Our starting design was a 72-residue helical minibinder, and its target was a TIGR02646 family protein from Enterococcus.

Target sequence: MIKLDRIDPPEKLTSIEIEKLTEEFKKTNKSVWGKEYIKEQLLRMSNNKCAYCEAPLDISGSYMEVEHFFPKSKYPDKVVEWENLLPSCKRCNVKKGNHDPNIEGIINPAYHNPKEHLYLKRYNIIGSDELGSSTVSILGLNDMDTLVLNRFKISEELISKLDSIWDDIQICKVTEVKPSRIKKIRNTMESLLKLIQKNKNYSGTLSAILLNEENYRYIKNYFIENNLWDEEFVALEKSAESICLNIK

Starting binder: MDSRYEPLQDLLKQLLEYAKEKKSSSDSDDEGDVEKKVKEFIKFLLNPYEKRFPDNYEAFRKDLKEVRELIR

Predicted complex (target, then binder):
Amino acid sequence: MIKLDRIDPPEKLTSIEIEKLTEEFKKTNKSVWGKEYIKEQLLRMSNNKCAYCEAPLDISGSYMEVEHFFPKSKYPDKVVEWENLLPSCKRCNVKKGNHDPNIEGIINPAYHNPKEHLYLKRYNIIGSDELGSSTVSILGLNDMDTLVLNRFKISEELISKLDSIWDDIQICKVTEVKPSRIKKIRNTMESLLKLIQKNKNYSGTLSAILLNEENYRYIKNYFIENNLWDEEFVALEKSAESICLNIK
Amino acid sequence: MDSRYEPLQDLLKQLLEYAKEKKSSSDSDDEGDVEKKVKEFIKFLLNPYEKRFPDNYEAFRKDLKEVRELIR
Repeated sequence: MIKLDRIDPPEKLTSIEIEKLTEEFKKTNKSVWGKEYIKEQLLRMSNNKCAYCEAPLDISGSYMEVEHFFPKSKYPDKVVEWENLLPSCKRCNVKKGNHDPNIEGIINPAYHNPKEHLYLKRYNIIGSDELGSSTVSILGLNDMDTLVLNRFKISEELISKLDSIWDDIQICKVTEVKPSRIKKIRNTMESLLKLIQKNKNYSGTLSAILLNEENYRYIKNYFIENNLWDEEFVALEKSAESICLNIK
Repeated sequence: MDSRYEPLQDLLKQLLEYAKEKKSSSDSDDEGDVEKKVKEFIKFLLNPYEKRFPDNYEAFRKDLKEVRELIR
């Protein structure tokens, strides 16, 4: 879970349209939030990810649900209030159900900064306070078969790439340094840092894992010593650090 | 010893508890799903990543063997 920047509401979601759709929902109990223009704007806000677990949301693969942070059953006036809407995967939407955040608070990633309330321990997301702990429990953020195993599998792919960079650097220490090998090392490291940015799936956990690997520190030190750690790497690291969970 | 091995041991313990919990289920479809997921995970750990933990290889093999016995 990473902080989302709430973008402007869809142009079609005017005060008049909100009032109309809210009244329709109250009279008919029908879905009024399934509008393509709402879904598209929510997906743009999250970079096509679930607001809670950061799983990919696409038209063909994962169902995107319009998540009501304050449940429509208890807060019908908020049924199409833009600030109440989040993009969610089906798993997180079902787990949250009609949970009332006014009774027991959970993180709203469009308002709270998740890294202030959550940390990573191994492949599990842990609450650092009551808000974080309730969020993990209510959303089931440590479901073994859907979340924890997926965090492990994807992190192993990143670590494997990281370790290959370190292996190539070790070769540079014991053989003739070839410009093509340095270029490969640089390009692979750049690609790796791009994979942990906020627009990437599971970025809050993957950035935390990668940035805290020993080989990451060793590779960075090699890059600094050899004048390879330029402005682009500084920016990529800084942007990843802004969203990464703390490790404990 | 290796900073990566301890997180993996904790994951194996969680997998053991998950396998035990799901094995007590009477749902045959659920049981088949658990077995498939655990086998895929063991394959993911054993075949390509064995060499990543050379100092802990024997302990790691023992823990994985225990998980495999639970899903049989």

The binder rested its first two helices against the target. Its Leu8, Leu11, Phe41, Phe44 and Leu45 gathered around target Phe152, while Leu11, Leu15 and Tyr18 met target Met144. Around them, salt bridges reached the target's Arg122, Asp145, Glu156, Asp163 and Glu213. All the structures and binding effects we will discuss came from computation, not experiment.

## Trial 1: Position 11

L11A was computed to be strongly unfavorable. In helix 1, the leucine had nestled against target Tyr123, Met144 and Phe152; with alanine, the binder could not be placed reliably. A lone methyl group probably left too much of that hydrophobic space empty. The starting design remained our reference, the best so far.

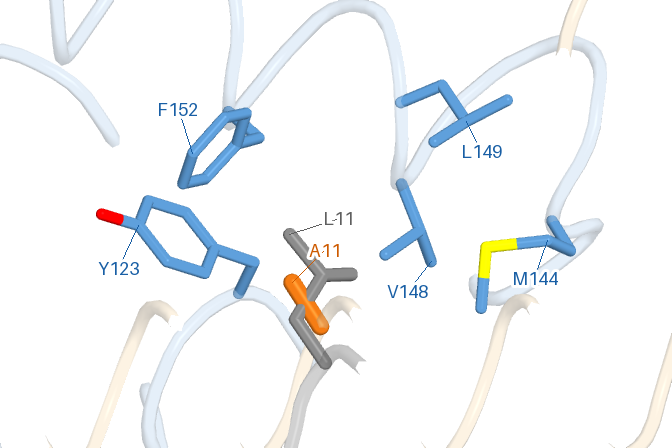
L11A near target Tyr123, Met144 and Phe152, with the old side chain gray, the new one orange and target residues blue. Dashes in these pictures mark polar contacts in a single prediction; the text goes by what most predictions agree on, which may be fewer bonds.

## Trial 2: Position 48

P48A, in helix 2, was computed to be favorable. Proline had made no lasting target contact, and alanine only grazed target Phe152 and Glu156, while binder Glu6 lost its packing against target Arg122. The benefit may instead have come from the helix itself, since proline lacks a backbone amide hydrogen. This became the reference.

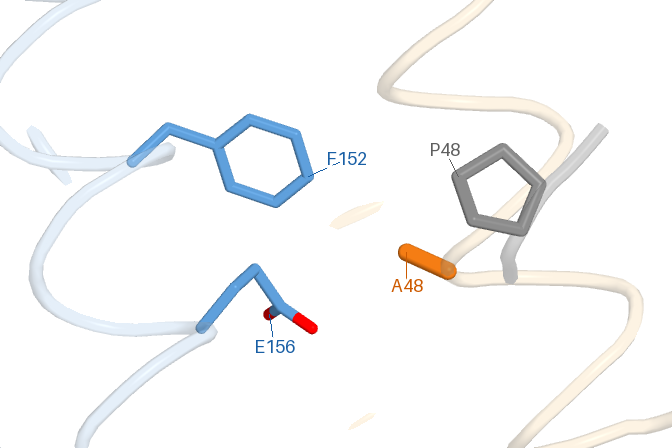
P48A beside target Phe152 and Glu156, with the old binder overlaid on the new pose.

## Trial 3: Position 52

For R52Y, the computed effect was strongly favorable. The helix 2 arginine had formed a salt bridge with target Glu156 and leaned on Ile159. Tyrosine both hydrogen-bonded to Glu156 and lay against it, so a rigid ring with a hydroxyl apparently suited this spot better than a flexible charge. We carried it forward.

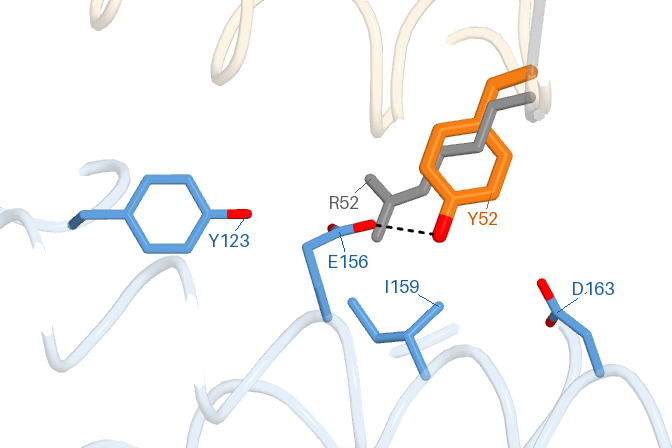
R52Y with target Tyr123, Glu156, Ile159 and Asp163.

## Trial 4: Positions 8, 11 and 40

Together, L8M, L11M and E40D were computed to be unfavorable. Both methionines kept the leucines' contacts, and Met11 added target Val148, but the shorter Asp40 lost the salt bridge to target Lys153. Binder Tyr52 also let go of target Glu156, which binder Arg4 and Phe44 now contacted. We could not single out a cause, and the reference stood.

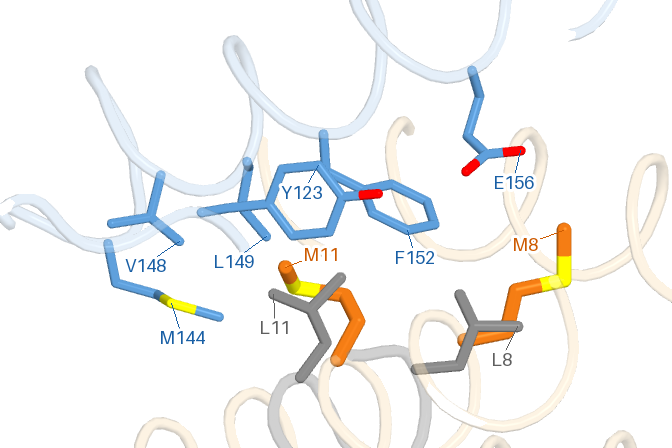
L8M and L11M near target Tyr123, Val148 and Phe152.

## Trial 5: Position 11

L11V was computed to be highly unfavorable and was dropped. Leucine's contacts with target Tyr123 and Phe152 gave way to an uncertain pose. Valine is hydrophobic but shorter and less comfortable in a helix; taken with alanine, it suggested that reach mattered here.

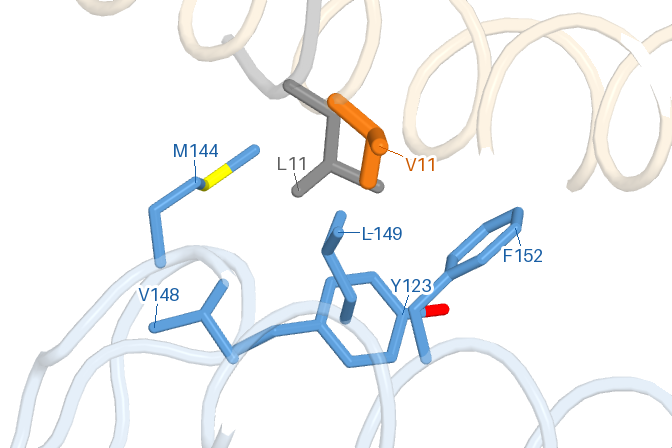
L11V near target Tyr123, Met144 and Phe152.

## Trial 6: Positions 24, 37 and 59

The combination of S24K, K37R and A59D was computed to be favorable. Positions 24 and 59 had no persistent target contact before or after. In helix 2, Arg37 kept the lysine's packing and salt bridge with target Asp145. Arginine offers more hydrogen-bond donors, but the nearly unchanged contacts did not explain the gain. All three entered the reference.

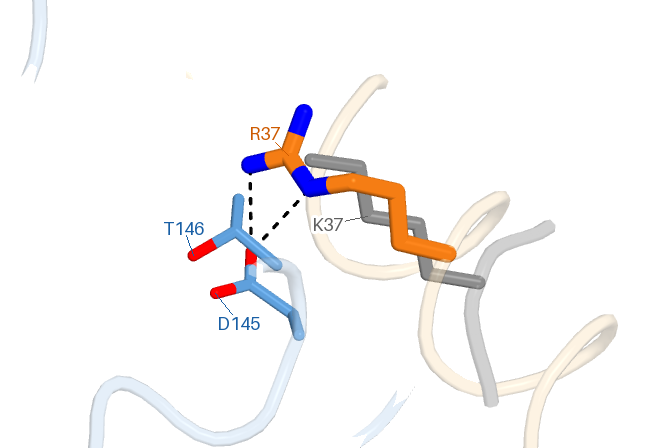
K37R beside target Asp145 and Thr146.

## Trial 7: Positions 4, 7 and 15

R4Y, P7I and L15A, all in helix 1, had an unfavorable computed effect. Position 4 traded salt bridges with target Asp163 and Glu213 for packing and a hydrogen bond at Glu156, which binder Tyr52 released, so the tyrosines may have competed. Ile7 and Ala15 kept their predecessors' contacts. A new salt bridge from binder Asp2 to target Arg122 was evidently not enough, and we kept the reference.

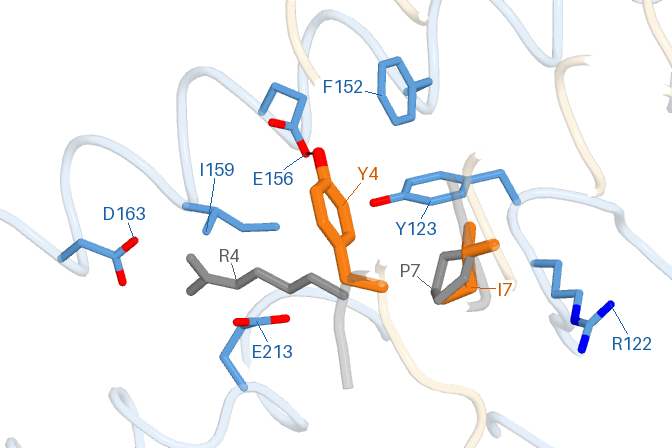
R4Y and P7I with target Arg122, Tyr123, Glu156, Asp163 and Glu213.

## Trial 8: Positions 18, 44 and 71

Y18F, F44L and I71V were jointly computed to be favorable. Phe18 still rested on target Met144 and Asp145, though without tyrosine's hydrogen bond to Asp145. Leu44 preserved the contacts with target Phe152 and Lys153, and position 71 stayed clear of the target. The contacts left the improvement unexplained, but the hydroxyl was dispensable in this combination, which became the reference.

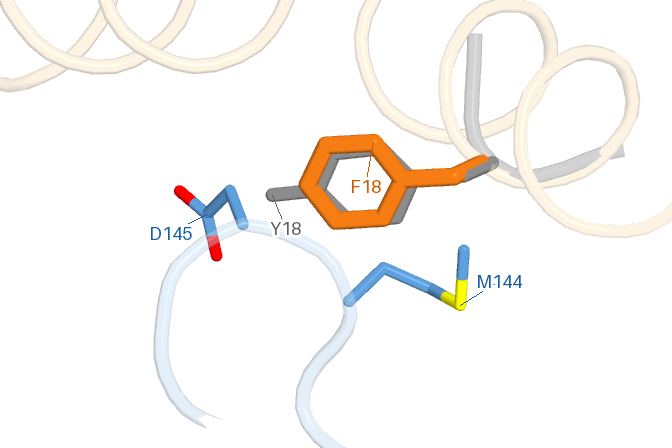
Y18F against target Met144 and Asp145.

## Trial 9: Positions 6, 15 and 18

With E6Q, L15N and F18Y, the computed result was strongly unfavorable, and no dependable pose emerged. Previously, Glu6 had brushed target Arg122, Leu15 had brushed Met144, and Phe18 had covered Met144 and Asp145. Earlier references had tolerated Tyr18, so suspicion fell more on polar Asn15, though it was not tested alone. We kept none of them.

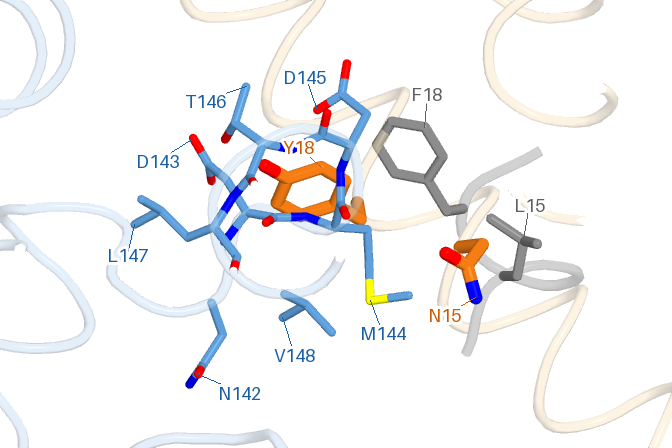
F18Y and L15N near target Met144 and Asp145, with the variant overlaid on the earlier pose.

## Trial 10: Positions 7, 39 and 56

P7T, K39N and N56S were computed to be roughly neutral. Thr7 sat against target Arg122 and Tyr123 as proline had, and the other two positions remained out of contact. Binder Lys51 took over from Arg4 in pairing with target Asp163, while binder Asp10 lost its salt bridge and Tyr52 its hydrogen bond. These polar contacts seemed to have some give. The reference was unchanged.

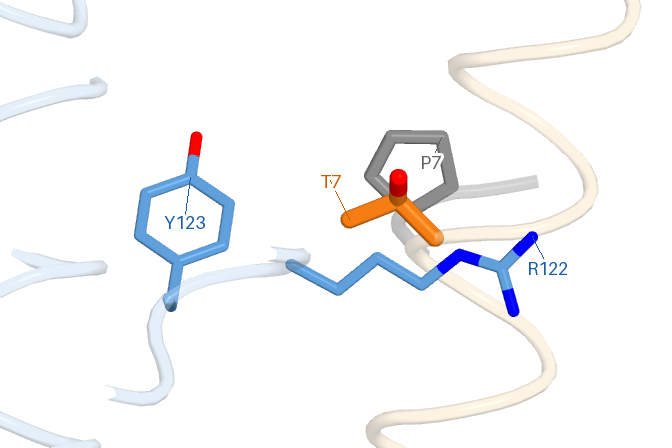
P7T beside target Arg122 and Tyr123.

## Trial 11: Position 15

On its own, L15R was computed to be strongly unfavorable, leaving the binding pose in doubt. That leucine had only skimmed target Met144, so lost contact hardly explained the effect. A bulky, charged side chain may have disturbed the hydrophobic packing between the binder's helices. Leucine stayed.

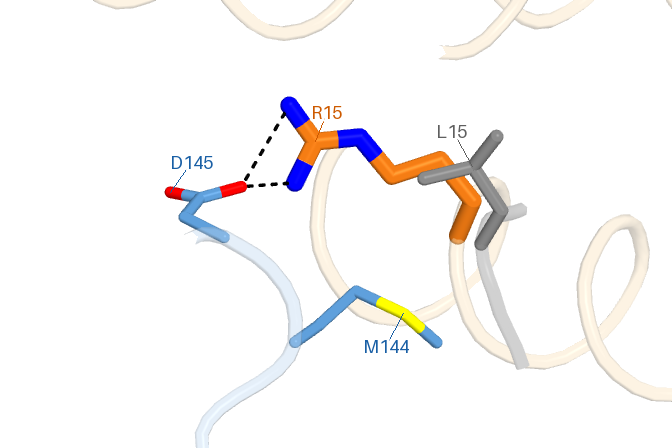
L15R near target Met144 and Asp145.

## Trial 12: Positions 37, 45 and 48

R37K, L45Y and A48H, along helix 2, were computed to be very unfavorable and yielded no trustworthy placement. Arg37 had held target Asp145 by both side chain and backbone, Leu45 had met Phe152, and Ala48 had lightly touched Phe152 and Glu156. Since lysine had served before, crowding by the two new rings seemed the likelier cause. The reference held.

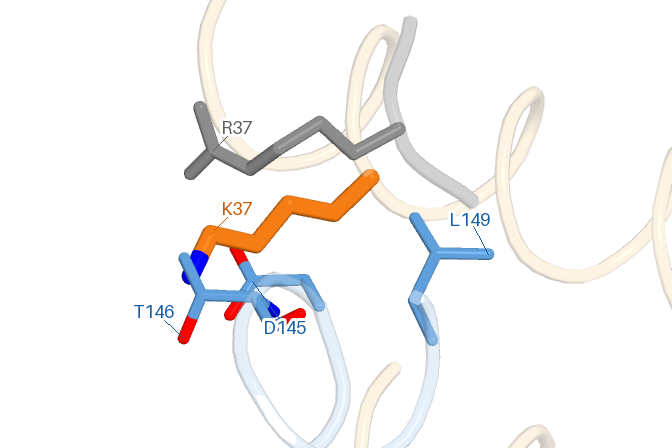
R37K near target Asp145, Thr146 and Leu149, with the variant overlaid on the earlier pose.

## Trial 13: Position 3

S3N made essentially no computed difference. At the start of helix 1, asparagine made fuller contact with target Glu214 than serine had, but this peripheral contact apparently added little. We retained serine.

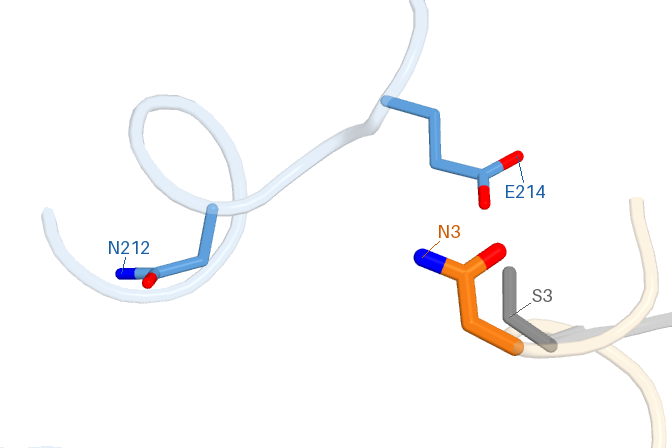
S3N near target Asn212 and Glu214.

## Trial 14: Position 41

F41Q was computed to be strongly unfavorable. From helix 2, the ring had spanned target Met144, Val148, Leu149 and Phe152. Glutamine kept only Leu149, adding a hydrogen bond to its backbone. Binder Leu15 drew closer to the patch and other contacts shifted, but these seemed poor substitutes for a buried aromatic ring. Phe41 remained.

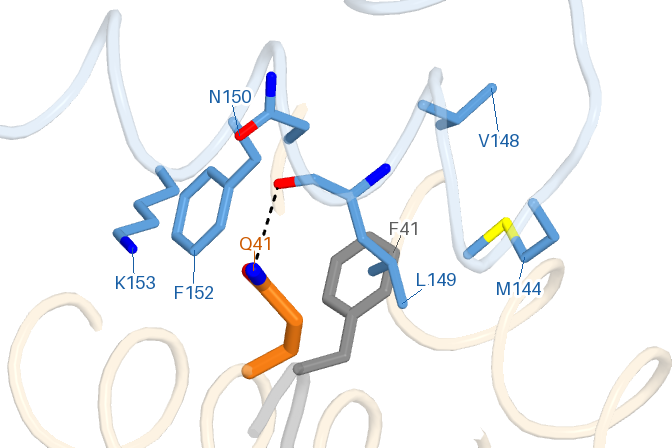
F41Q among target Met144, Val148, Leu149 and Phe152.

## Trial 15: Positions 7, 11 and 44

The set P7E, L11R and L44I was computed to be strongly unfavorable, with no convincing bound arrangement. The original residues had covered target Arg122, Tyr123, Phe152 and Lys153 between them. A charge at hydrophobic position 11 was a plausible cause, although the other substitutions could have contributed. All were discarded.

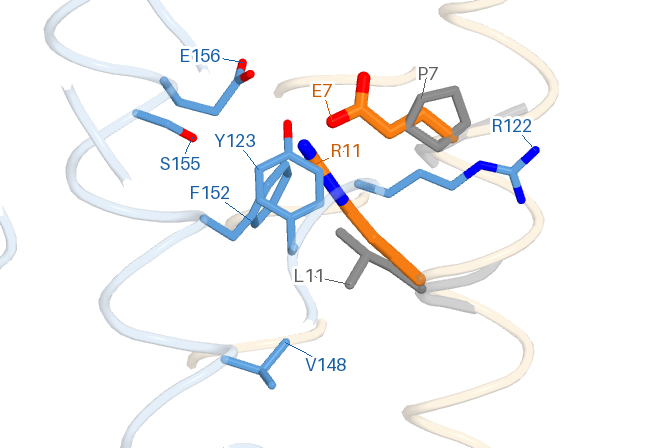
L11R and P7E near target Arg122, Tyr123 and Phe152, with the variant overlaid on the earlier pose.

## Trial 16: Position 8

L8F was computed to be unfavorable, so the reference stood. Both side chains met target Phe152 from helix 1, and the contacts alone gave no explanation. The larger ring may simply have fitted less well.

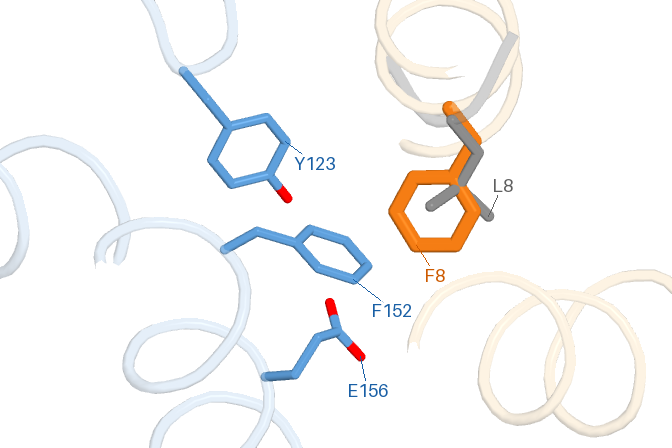
L8F near target Tyr123, Phe152 and Glu156.

## What the predictions favored

The best design came from trial 8 and carried Y18F, S24K, K37R, F44L, P48A, R52Y, A59D and I71V. Its interface was confidently modelled, and it was computed to be far more favorable than the start.

Final binder: MDSRYEPLQDLLKQLLEFAKEKKKSSDSDDEGDVEKRVKEFIKLLLNAYEKYFPDNYEDFRKDLKEVRELVR

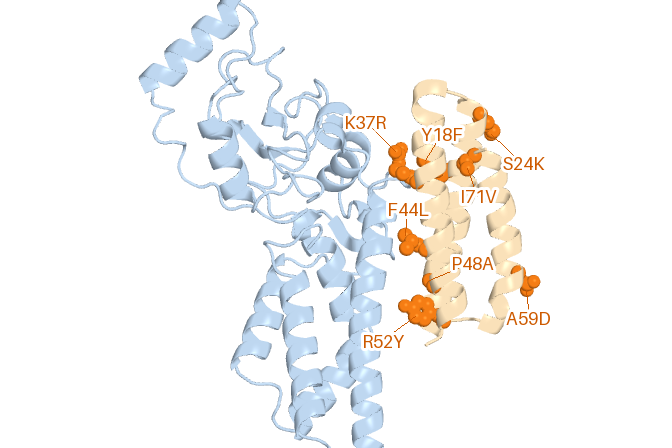
The final complex, with the target pale blue, the binder pale orange and the substituted side chains as orange spheres.

Above all, the predictions favored close hydrophobic coverage of target Tyr123, Met144, Val148, Leu149 and Phe152. On the binder, that meant leucine at 11 and phenylalanine at 41, supported by leucines at 8, 15 and 45, an aromatic ring at 18, and leucine or phenylalanine at 44. Alanine was preferred to proline at 48, and tyrosine to arginine at 52, facing target Glu156.

Around the rim, the best model paired binder Arg4 with target Asp163 and Glu213, Asp10 with Arg122, Gln14 with Asn124, Arg37 with Asp145, and Glu40 with Lys153, though none of these was tested alone. The predictions argued against shortening binder residue 11, enlarging residue 8, or putting polar or charged side chains at 15 and 41, and, less certainly, against bulky rings at 45 and 48.